# A nanobody against the helix and strand surface of CyaY

The surface covered by this nanobody combined helices, a short stretch of β-strands and the adjoining loops, with leucines and tryptophans among polar and charged side chains. It belonged to the iron-sulfur cluster assembly protein CyaY from Burkholderiales.

Target sequence: MTDLEFLNLAELLLRHVEASCDRFNDETDADIDAQRAGGMVTLSFANGSQIVLNQQKPLHEMWLAAKSGGYHFKWQEGAWTDTKGQGEMLQILSREASAQSGLSLAF

Starting nanobody: QVQLVETGGGLVQPGGSLRLSCTASGFTGSIYYTTWYRQAPGKQRELVAVIYVETNLANYTDSVRGRFTISRDNTKNMVYLQMNSLKPEDTAVYYCNVNNLDSWGQGTQVTVSS

Structure prediction before any mutation:
């Protein structure tokens, strides 16, 4: 995987997360504040908790920090897969955001 | 239990077009994204395109960008790959997947030959 390939995939993911939060705010009472800074998106929830997604270009990884802990993902055969085998990135993000919002959210 | 079914392959002349279809059945839970892969004889399977379900945002490998379009039917669990300006190098068995499942369908053969 080249740096350019990684950056394109990472950018698409971060845009997808931001757009998903916009839809959740339009369609539910989620009230998630998504703030983008370059290769990082911070999601702030009404209860004061956060989820942070950021790219790690030297490793070709996407990193996720949630209330439950930290996760590292690599793009492997068409998916962002946790490096410790804990699952797929959007599944984990959806689970954590649902827990931190009190709603059922699917990214 | 999950079944992935690819259809729409065939023999086409260079410069021609094909539209592939993918259905997934038996899947429980949310589908977050759908992918297309291809495998040419003697080569490893490679990613072709990905689409995120909630937003319809898509990305492509460089060799097909501008020629292939991945899309979804909003009313069904169906994903398409529109392949335009086909080249002999696009000859492969094409596979779809959802959420990076470990199981695969039989694929659909695309052959581009003069």
């Amino acid at each position: 995987m080249t740096d350019l390939e990684f950056l394109n995939l990472a950018e698409l993911l971060l845009r997808h997360v931001e757009a998903s939060c916009d839809r959740f705010n339009d369609e539910t009472d989620a009230d998630i504040d998504a703030q983008r800074a370059g290769g990082m998106v911070t999601l702030s929830f009404a209860n004061g908790s956060q989820i942070v997604l950021n790219q790690q270009k030297p490793l070709h990884e996407m990193w996720l920090a949630a209330k439950s802990g930290g996760y590292h993902f690599k793009w492997q055969e068409g998916a962002w897969t946790d490096t410790k085998g804990q699952g797929e990135m959007l599944q984990i993000l959806s689970r954590e955001a649902s827990a931190q919002s009190g709603l059922s959210l699917a990214f | 239990q999950v079944q992935l079914v690819e259809t729409g392959g065939g023999l086409v002349q260079p410069g021609g077009s094909l539209r592939l279809s993918c259905t997934a059945s038996g899947f429980t839970g949310s589908i977050y994204y759908t992918t297309w892969y291809r495998q040419a004889p003697g080569k490893q399977r490679e990613l072709v395109a990905v689409i995120y379900v909630e937003t319809n945002l898509a990305n492509y490998t460089d060799s097909v960008r501008g020629r292939f379009t991945i899309s979804r039917d909003n009313t069904k669990n169906m994903v398409y790959l529109q392949m335009n300006s086909l080249k002999p190098e696009d000859t492969a068995v094409y596979y779809c997947n959802v959420n990076n499942l470990d199981s695969w369908g039989q694929g659909t053969q695309v052959t581009v030959s003069s």

Every structure and every effect on binding described here came from a prediction model, and none was measured. Residues are numbered sequentially along each chain, without an antibody numbering scheme. Each mutant of the binder was built on, and compared with, the best design so far, called the reference.

## CDR2 and the target's long helix

The first mutation was T55F. In the binder's CDR2, Thr55 hydrogen-bonded to the target's His16 and packed against both that residue and Ala19. In the T55F mutant, the predicted hold on the target was far weaker. The model could not place the binder with confidence. Phenylalanine cannot make the hydrogen bond, and its ring was probably too large so close to the helix.

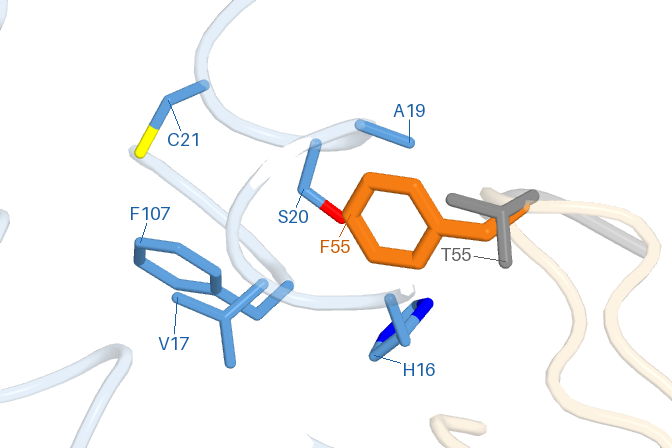
T55F overlaid on the earlier pose near the target's His16 and Ala19, with the old side chain gray, the new one orange and target residues blue. Each close-up shows one of several predicted models, with close polar atoms joined by dashes; the text counts only contacts that most of the models share.

L57R replaced a leucine that lay across the target's Leu12, Arg15 and His16. By the model's reckoning, this mutant was a much weaker binder than the reference. No reliable pose emerged. Arginine presumably gave up hydrophobic packing while bringing a positive charge next to the target's Arg15.

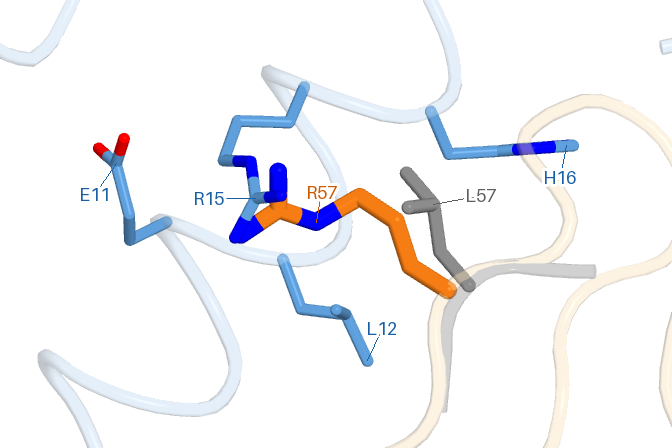
L57R overlaid on the earlier pose, beside the target's Leu12, Arg15 and His16.

The next mutant combined S30A, Y33L, Y52F and L57M. Ser30 grazed the target's Ala106, while Tyr33 hydrogen-bonded to its Glu88 and rested on Ala79 and Leu90. Tyr52 met the target's Leu12, His16 and Leu90, and Leu57 lay along the same long helix. From what the model said, the combination likely diminished binding severely. The pose became uncertain, and with four simultaneous mutations no single one could be blamed.

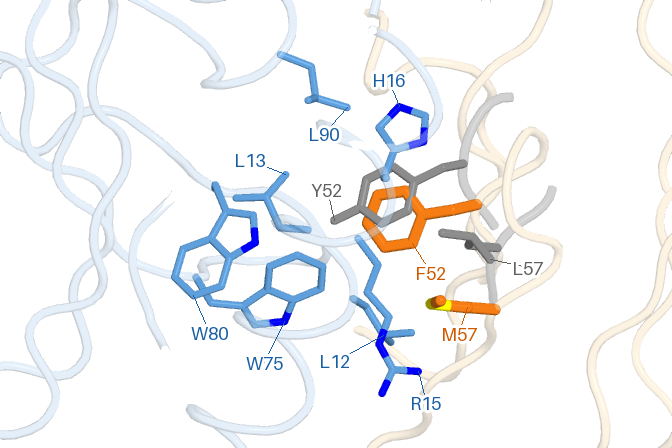
Y52F and L57M near the target's Leu12, Arg15, His16 and Leu90.

## CDR1 and the surface from Trp75 to Leu90 of the target

Y32K changed a CDR1 tyrosine that covered the target's Leu90, Gln91, Ser94 and Ala106. The mutant's computed hold on the target was far weaker. Lys32 kept only the Leu90 contact and added a hydrogen bond to the backbone of the target's Phe107. The binder's Tyr33 and Thr35 gained contacts, but its framework residues Tyr37 and Leu47 let go of the target's Glu77 and Trp75, respectively. The gains apparently did not make up for the losses.

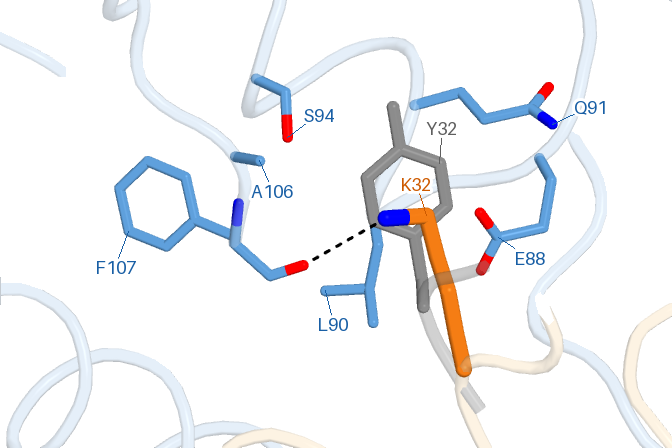
Y32K among the target's Glu88, Leu90, Gln91 and Phe107.

Y32R, T34M, E54G and N100G came together. Besides removing the same tyrosine, they changed Thr34, which had no lasting contact, and Asn100, which touched the target's Ala79. Glu54 had packed on the target's Ser20 and Phe107 and formed a salt bridge with Arg23, but also sat near the like-charged Glu27. The model rated this mutant a much stronger binder, and it became the reference.

Arg32 formed a salt bridge with the target's Glu88, which lysine had not done, and still packed on Leu90. Met34 made no steady contact, and both glycines only brushed the target. The binder's Tyr33 reached the target's Trp75 and Trp80, and its Asn59 bonded to the backbone of the target's Asn8, although Tyr37 lost a hydrogen bond. The new salt bridge and relief of charge repulsion were plausible contributors, but neither was tested alone.

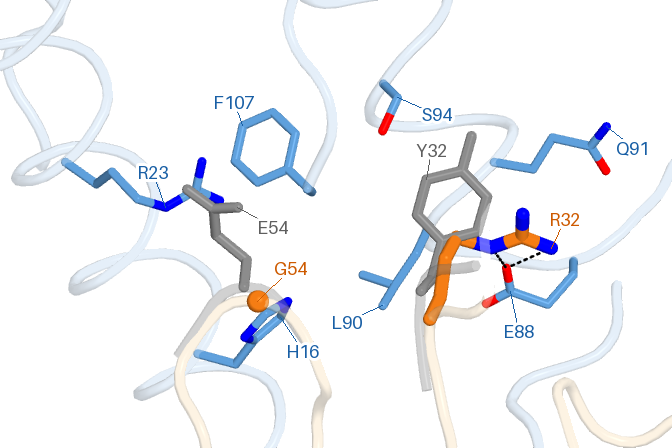
Y32R and E54G with the target's Arg23, Glu88 and Leu90.

T35L enlarged a CDR1 threonine that rested on the target's Gly78. According to the model, it likely diminished binding. Leu35 touched the target's Trp75 as well as Gly78, but the binder's Tyr33 lost both tryptophans and its Tyr37 lost Glu77. The larger side chain seemed to win its contact by displacing its neighbors.

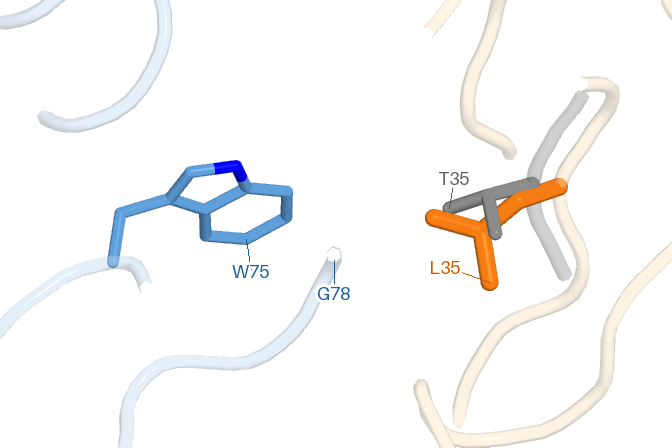
T35L beside the target's Trp75 and Gly78.

Another mutant carried R32H, Y52D, N99L and G100W. Arg32 had paired with the target's Glu88, and Tyr52 had packed on its Leu12, Leu13, His16 and Leu90. Asn99 and Gly100 in CDR3 had only skimmed the region around the target's Ala79. The predicted hold was far weaker, and the binder had no dependable placement. A lost salt bridge, a charge among leucines or a bulky tryptophan could each have been responsible.

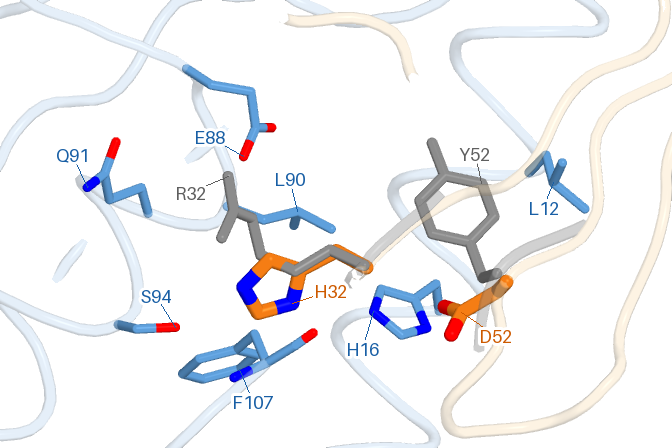
Y52D and R32H overlaid on the earlier pose, near the target's Leu12, His16, Glu88 and Leu90.

## CDR3 and the center of the interface

L101D changed a CDR3 leucine that had no steady contact with the target. By the model's reckoning, the mutant was a stronger binder, and it replaced the reference. Asp101 made no steady contact either, so the contacts did not explain the gain.

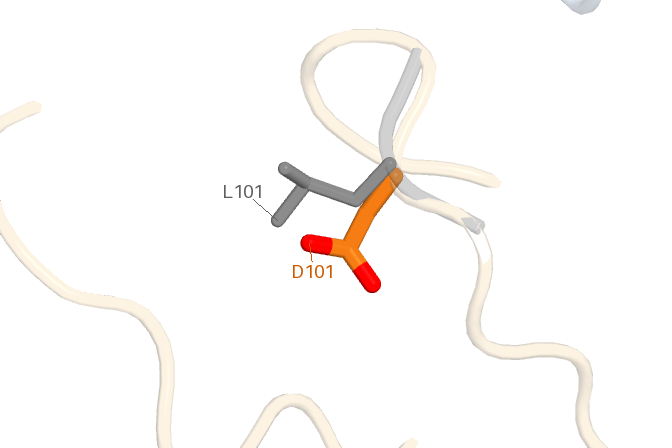
L101D, with no target residue close enough to be drawn.

Y33F, V50W, G54E and A58W were tested as a group. Tyr33 spanned the target's Trp75, Ala79, Trp80 and Leu90 and hydrogen-bonded to Glu88, while Val50 packed on Trp75. Gly54 lightly touched the target's His16 and Arg23, and Ala58 its Leu12. The prediction was that these mutations greatly diminished binding. No trustworthy pose remained. Two added tryptophans may have overfilled the interface, though the individual effects could not be separated.

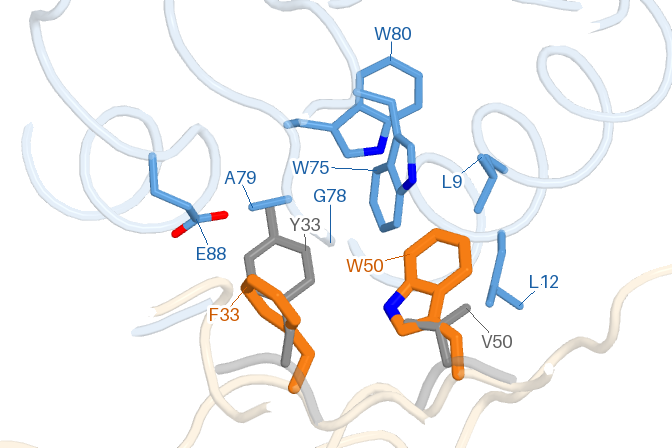
Y33F and V50W near the target's Leu12, Trp75, Trp80 and Glu88.

G100R put a long side chain on a glycine that skimmed the target's Glu77, Gly78 and Ala79. In this mutant, the modelled hold was far weaker. Arg100 packed on the target's Glu77 and Ala79 and hydrogen-bonded to its Thr81 and the backbone of Gln76. The binder's Arg32 and Tyr37 also gained contacts, while its Tyr33 lost both tryptophans and the bond to Glu88. New hydrogen bonds did not ensure a better prediction, perhaps because making room for arginine changed how the binder sat.

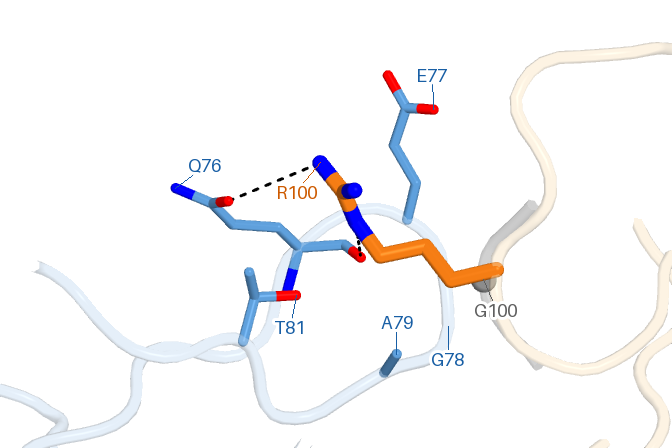
G100R against the target's Gln76, Glu77, Ala79 and Thr81.

The following mutant had T35R, Y52W, G54F and L57Q. Thr35 had rested on the target's Gly78, and Tyr52 had added a hydrogen bond with its Trp80 to the packing among the leucines. Gly54 had been at the margin, and Leu57 on the target's Arg15 and His16. The model judged this a much weaker binder and could not settle on a pose. Crowding was a reasonable guess, since three of the mutations added considerable bulk.

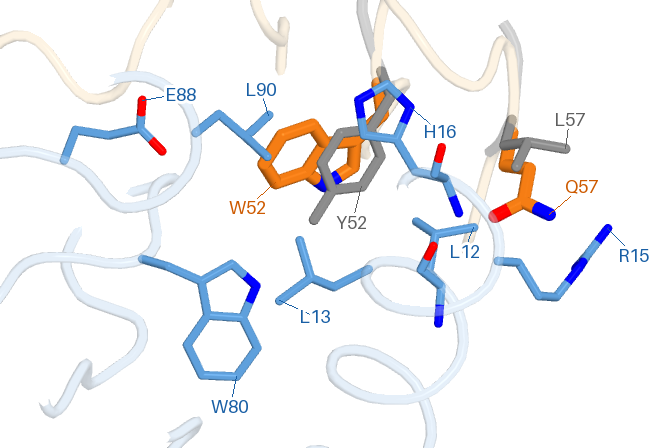
Y52W and L57Q overlaid on the earlier pose, near the target's Leu12, Arg15, His16 and Trp80.

Y33V shortened the tyrosine that contacted the target's Trp75, Ala79, Trp80, Glu88 and Leu90. From what the model said, it likely enhanced binding, and the mutant became the reference. Val33 only brushed the target's Gly78 and Ala79, and the binder's Tyr52 lost its bond to Trp80. However, the binder's Arg32 now packed on the target's Gln91, and its Val50 on Leu12. Removing the ring may have let these neighbors settle closer. A residue with many contacts had proved replaceable.

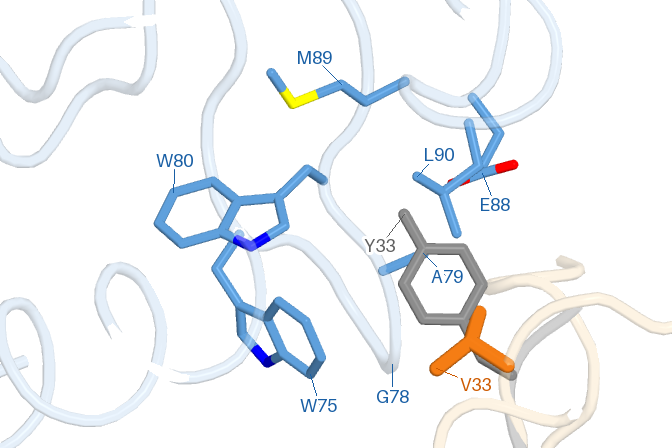
Y33V near the target's Trp75, Gly78, Ala79 and Glu88.

## The leucine patch and its borders

Y52K replaced the CDR2 ring that lay against the target's Leu12, Leu13, His16 and Leu90. The mutant's expected hold was far weaker, with no convincing pose. A flexible, charged side chain was probably a poor partner for this largely hydrophobic patch.

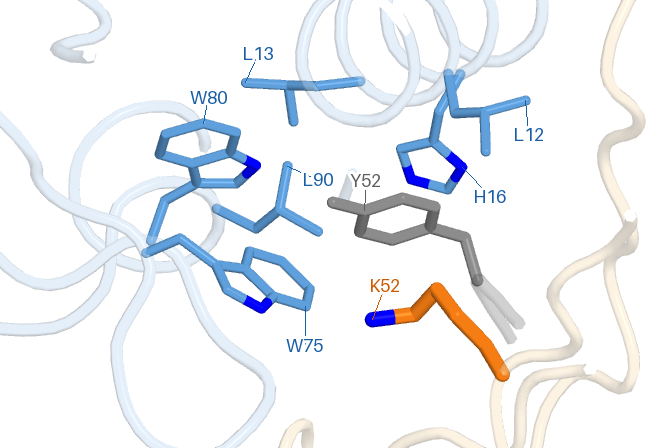
Y52K among the target's Leu12, Leu13, His16 and Leu90.

G100S added a small side chain where glycine lightly touched the target from Gln76 to Ala79. By the model's reckoning, this was a weaker binder than the reference. Ser100 had no steady contact. Taken with the arginine mutant, this suggested that CDR3 benefited from glycine's small size or backbone freedom.

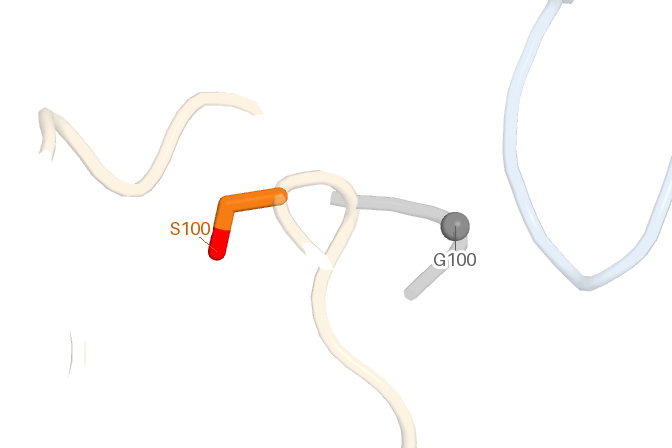
G100S with the old binder overlaid on the new pose and no target residue close enough to be drawn.

Y52R again exchanged the ring that covered the target's three leucines and His16. The model indicated that it likely diminished binding sharply, and it offered no secure placement. Arginine has a flat end group, but its charge presumably suited the patch no better than lysine's.

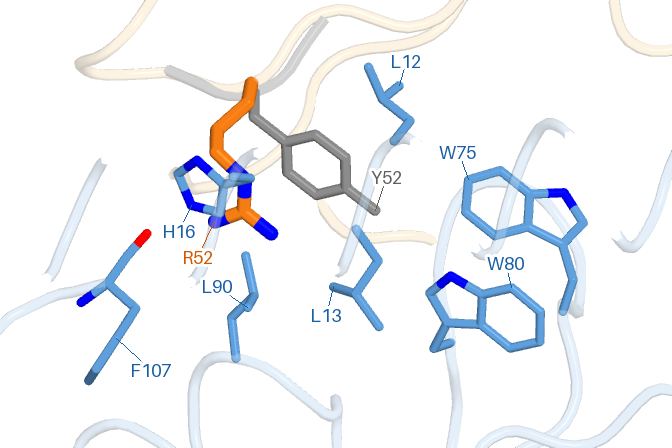
Y52R overlaid on the earlier pose, near the target's Leu12, Leu13, His16 and Leu90.

L57R was tried again on the current reference, in which Leu57 packed on the target's Arg15 and His16. The predicted hold was far weaker. Arg57 formed salt bridges with the target's Asp31 and Asp33, away from the original site, while the binder's Tyr37, Val50 and Thr55 all lost contacts. The binder appeared to have shifted, consistent with arginine being unwelcome beside the target's Arg15.

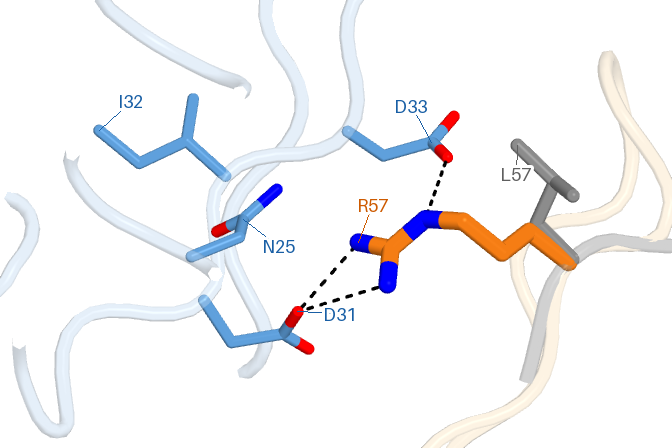
L57R with the old binder overlaid on the new pose, near the target's Asp31 and Asp33.

G54H, T55D, D101N and D102N were introduced together. Gly54 grazed the target's His16 and Arg23, Thr55 bonded to His16 and packed on Ala19, and neither aspartate had a steady contact. The model rated the mutant about as good a binder as the reference, which was retained. Asp55 preserved the threonine's interactions, and His54 packed on the target's Arg23. Asn101 brushed the target's Glu77, the binder's Asn97 bonded to that residue's backbone, and Asn102 stayed clear. A small polar residue seemed sufficient at position 55, although opposing effects could have cancelled.

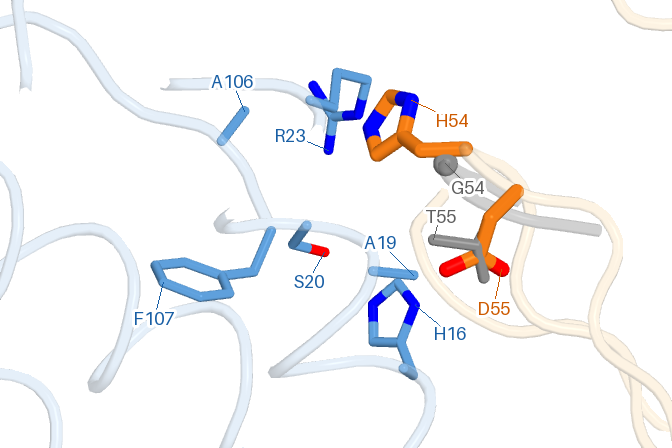
T55D and G54H beside the target's His16, Ala19 and Arg23.

Y52L put an aliphatic side chain in place of the tyrosine on the target's Leu12, Leu13, His16 and Leu90. According to the model, it likely weakened binding greatly. The pose was unresolved. Hydrophobicity alone was apparently insufficient, and the tyrosine's reach, flat shape or hydroxyl may have been needed.

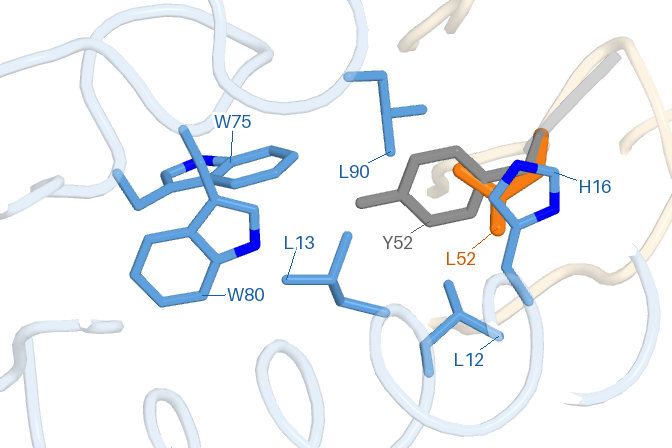
Y52L overlaid on the earlier pose, among the target's Leu12, Leu13, His16 and Leu90.

Y52P substituted proline for the same tyrosine on the leucine patch. The computed hold was far weaker, and the model found no credible pose. Proline was probably too short to cover the patch and may also have distorted the CDR2 backbone.

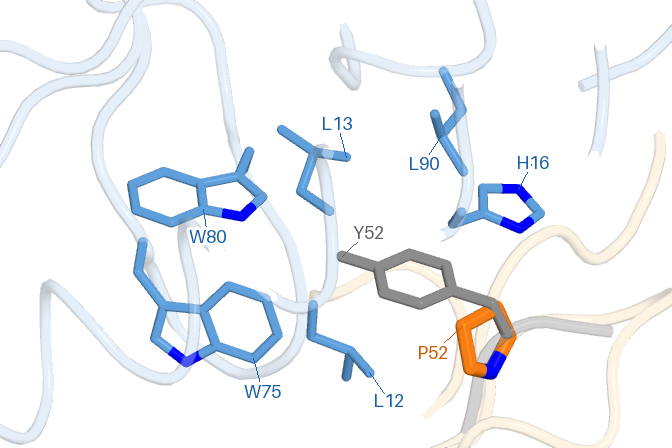
Y52P overlaid on the earlier pose, near the target's Leu12, Leu13, His16 and Leu90.

## What CyaY wants from a binder

The best design carried Y32R, Y33V, T34M, E54G, N100G and L101D. It had a confidently modelled interface and was predicted to bind far better than the starting nanobody.

Final sequence: QVQLVETGGGLVQPGGSLRLSCTASGFTGSIRVMTWYRQAPGKQRELVAVIYVGTNLANYTDSVRGRFTISRDNTKNMVYLQMNSLKPEDTAVYYCNVNGDDSWGQGTQVTVSS

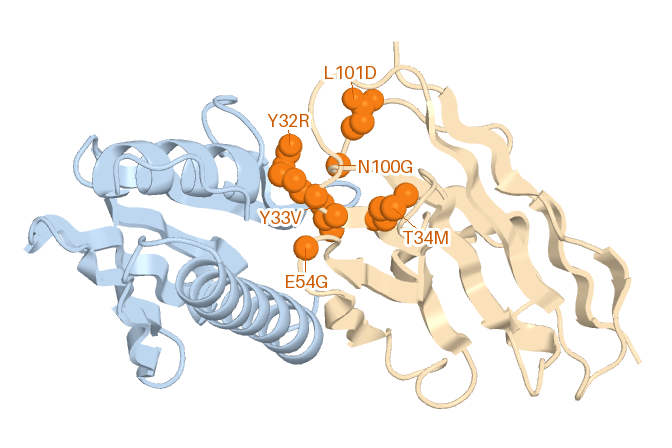
The whole final complex, with the target pale blue, the binder pale orange and the side chains that differ from the start as orange spheres.

The predictions favored tyrosine at binder position 52, covering the target's Leu12, Leu13, His16 and Leu90. Every mutant that replaced it fared far worse, although the other aromatics were tried only alongside further mutations. Along the helix, the model preferred a small polar residue at binder position 55 to bond with the target's His16, and leucine at 57 against its Arg15 and His16. Arginine at binder position 32 paired with the target's Glu88, though its benefit was never isolated.

Around the target's Trp75, Glu77, Gly78 and Ala79, the predictions favored compact binder residues: valine at 33, threonine at 35 and glycine at 100. These accompanied packing by the binder's Tyr37, Leu47, Val50 and Trp104, while its Asn59 rested on the target's Leu12. Aspartate was preferred to leucine at binder position 101 for reasons the contacts did not show. The substitutions to avoid were a positive charge at binder position 52 or 57, lysine at 32, a large ring at 55, and added bulk at 35 or 100, even where it made new contacts.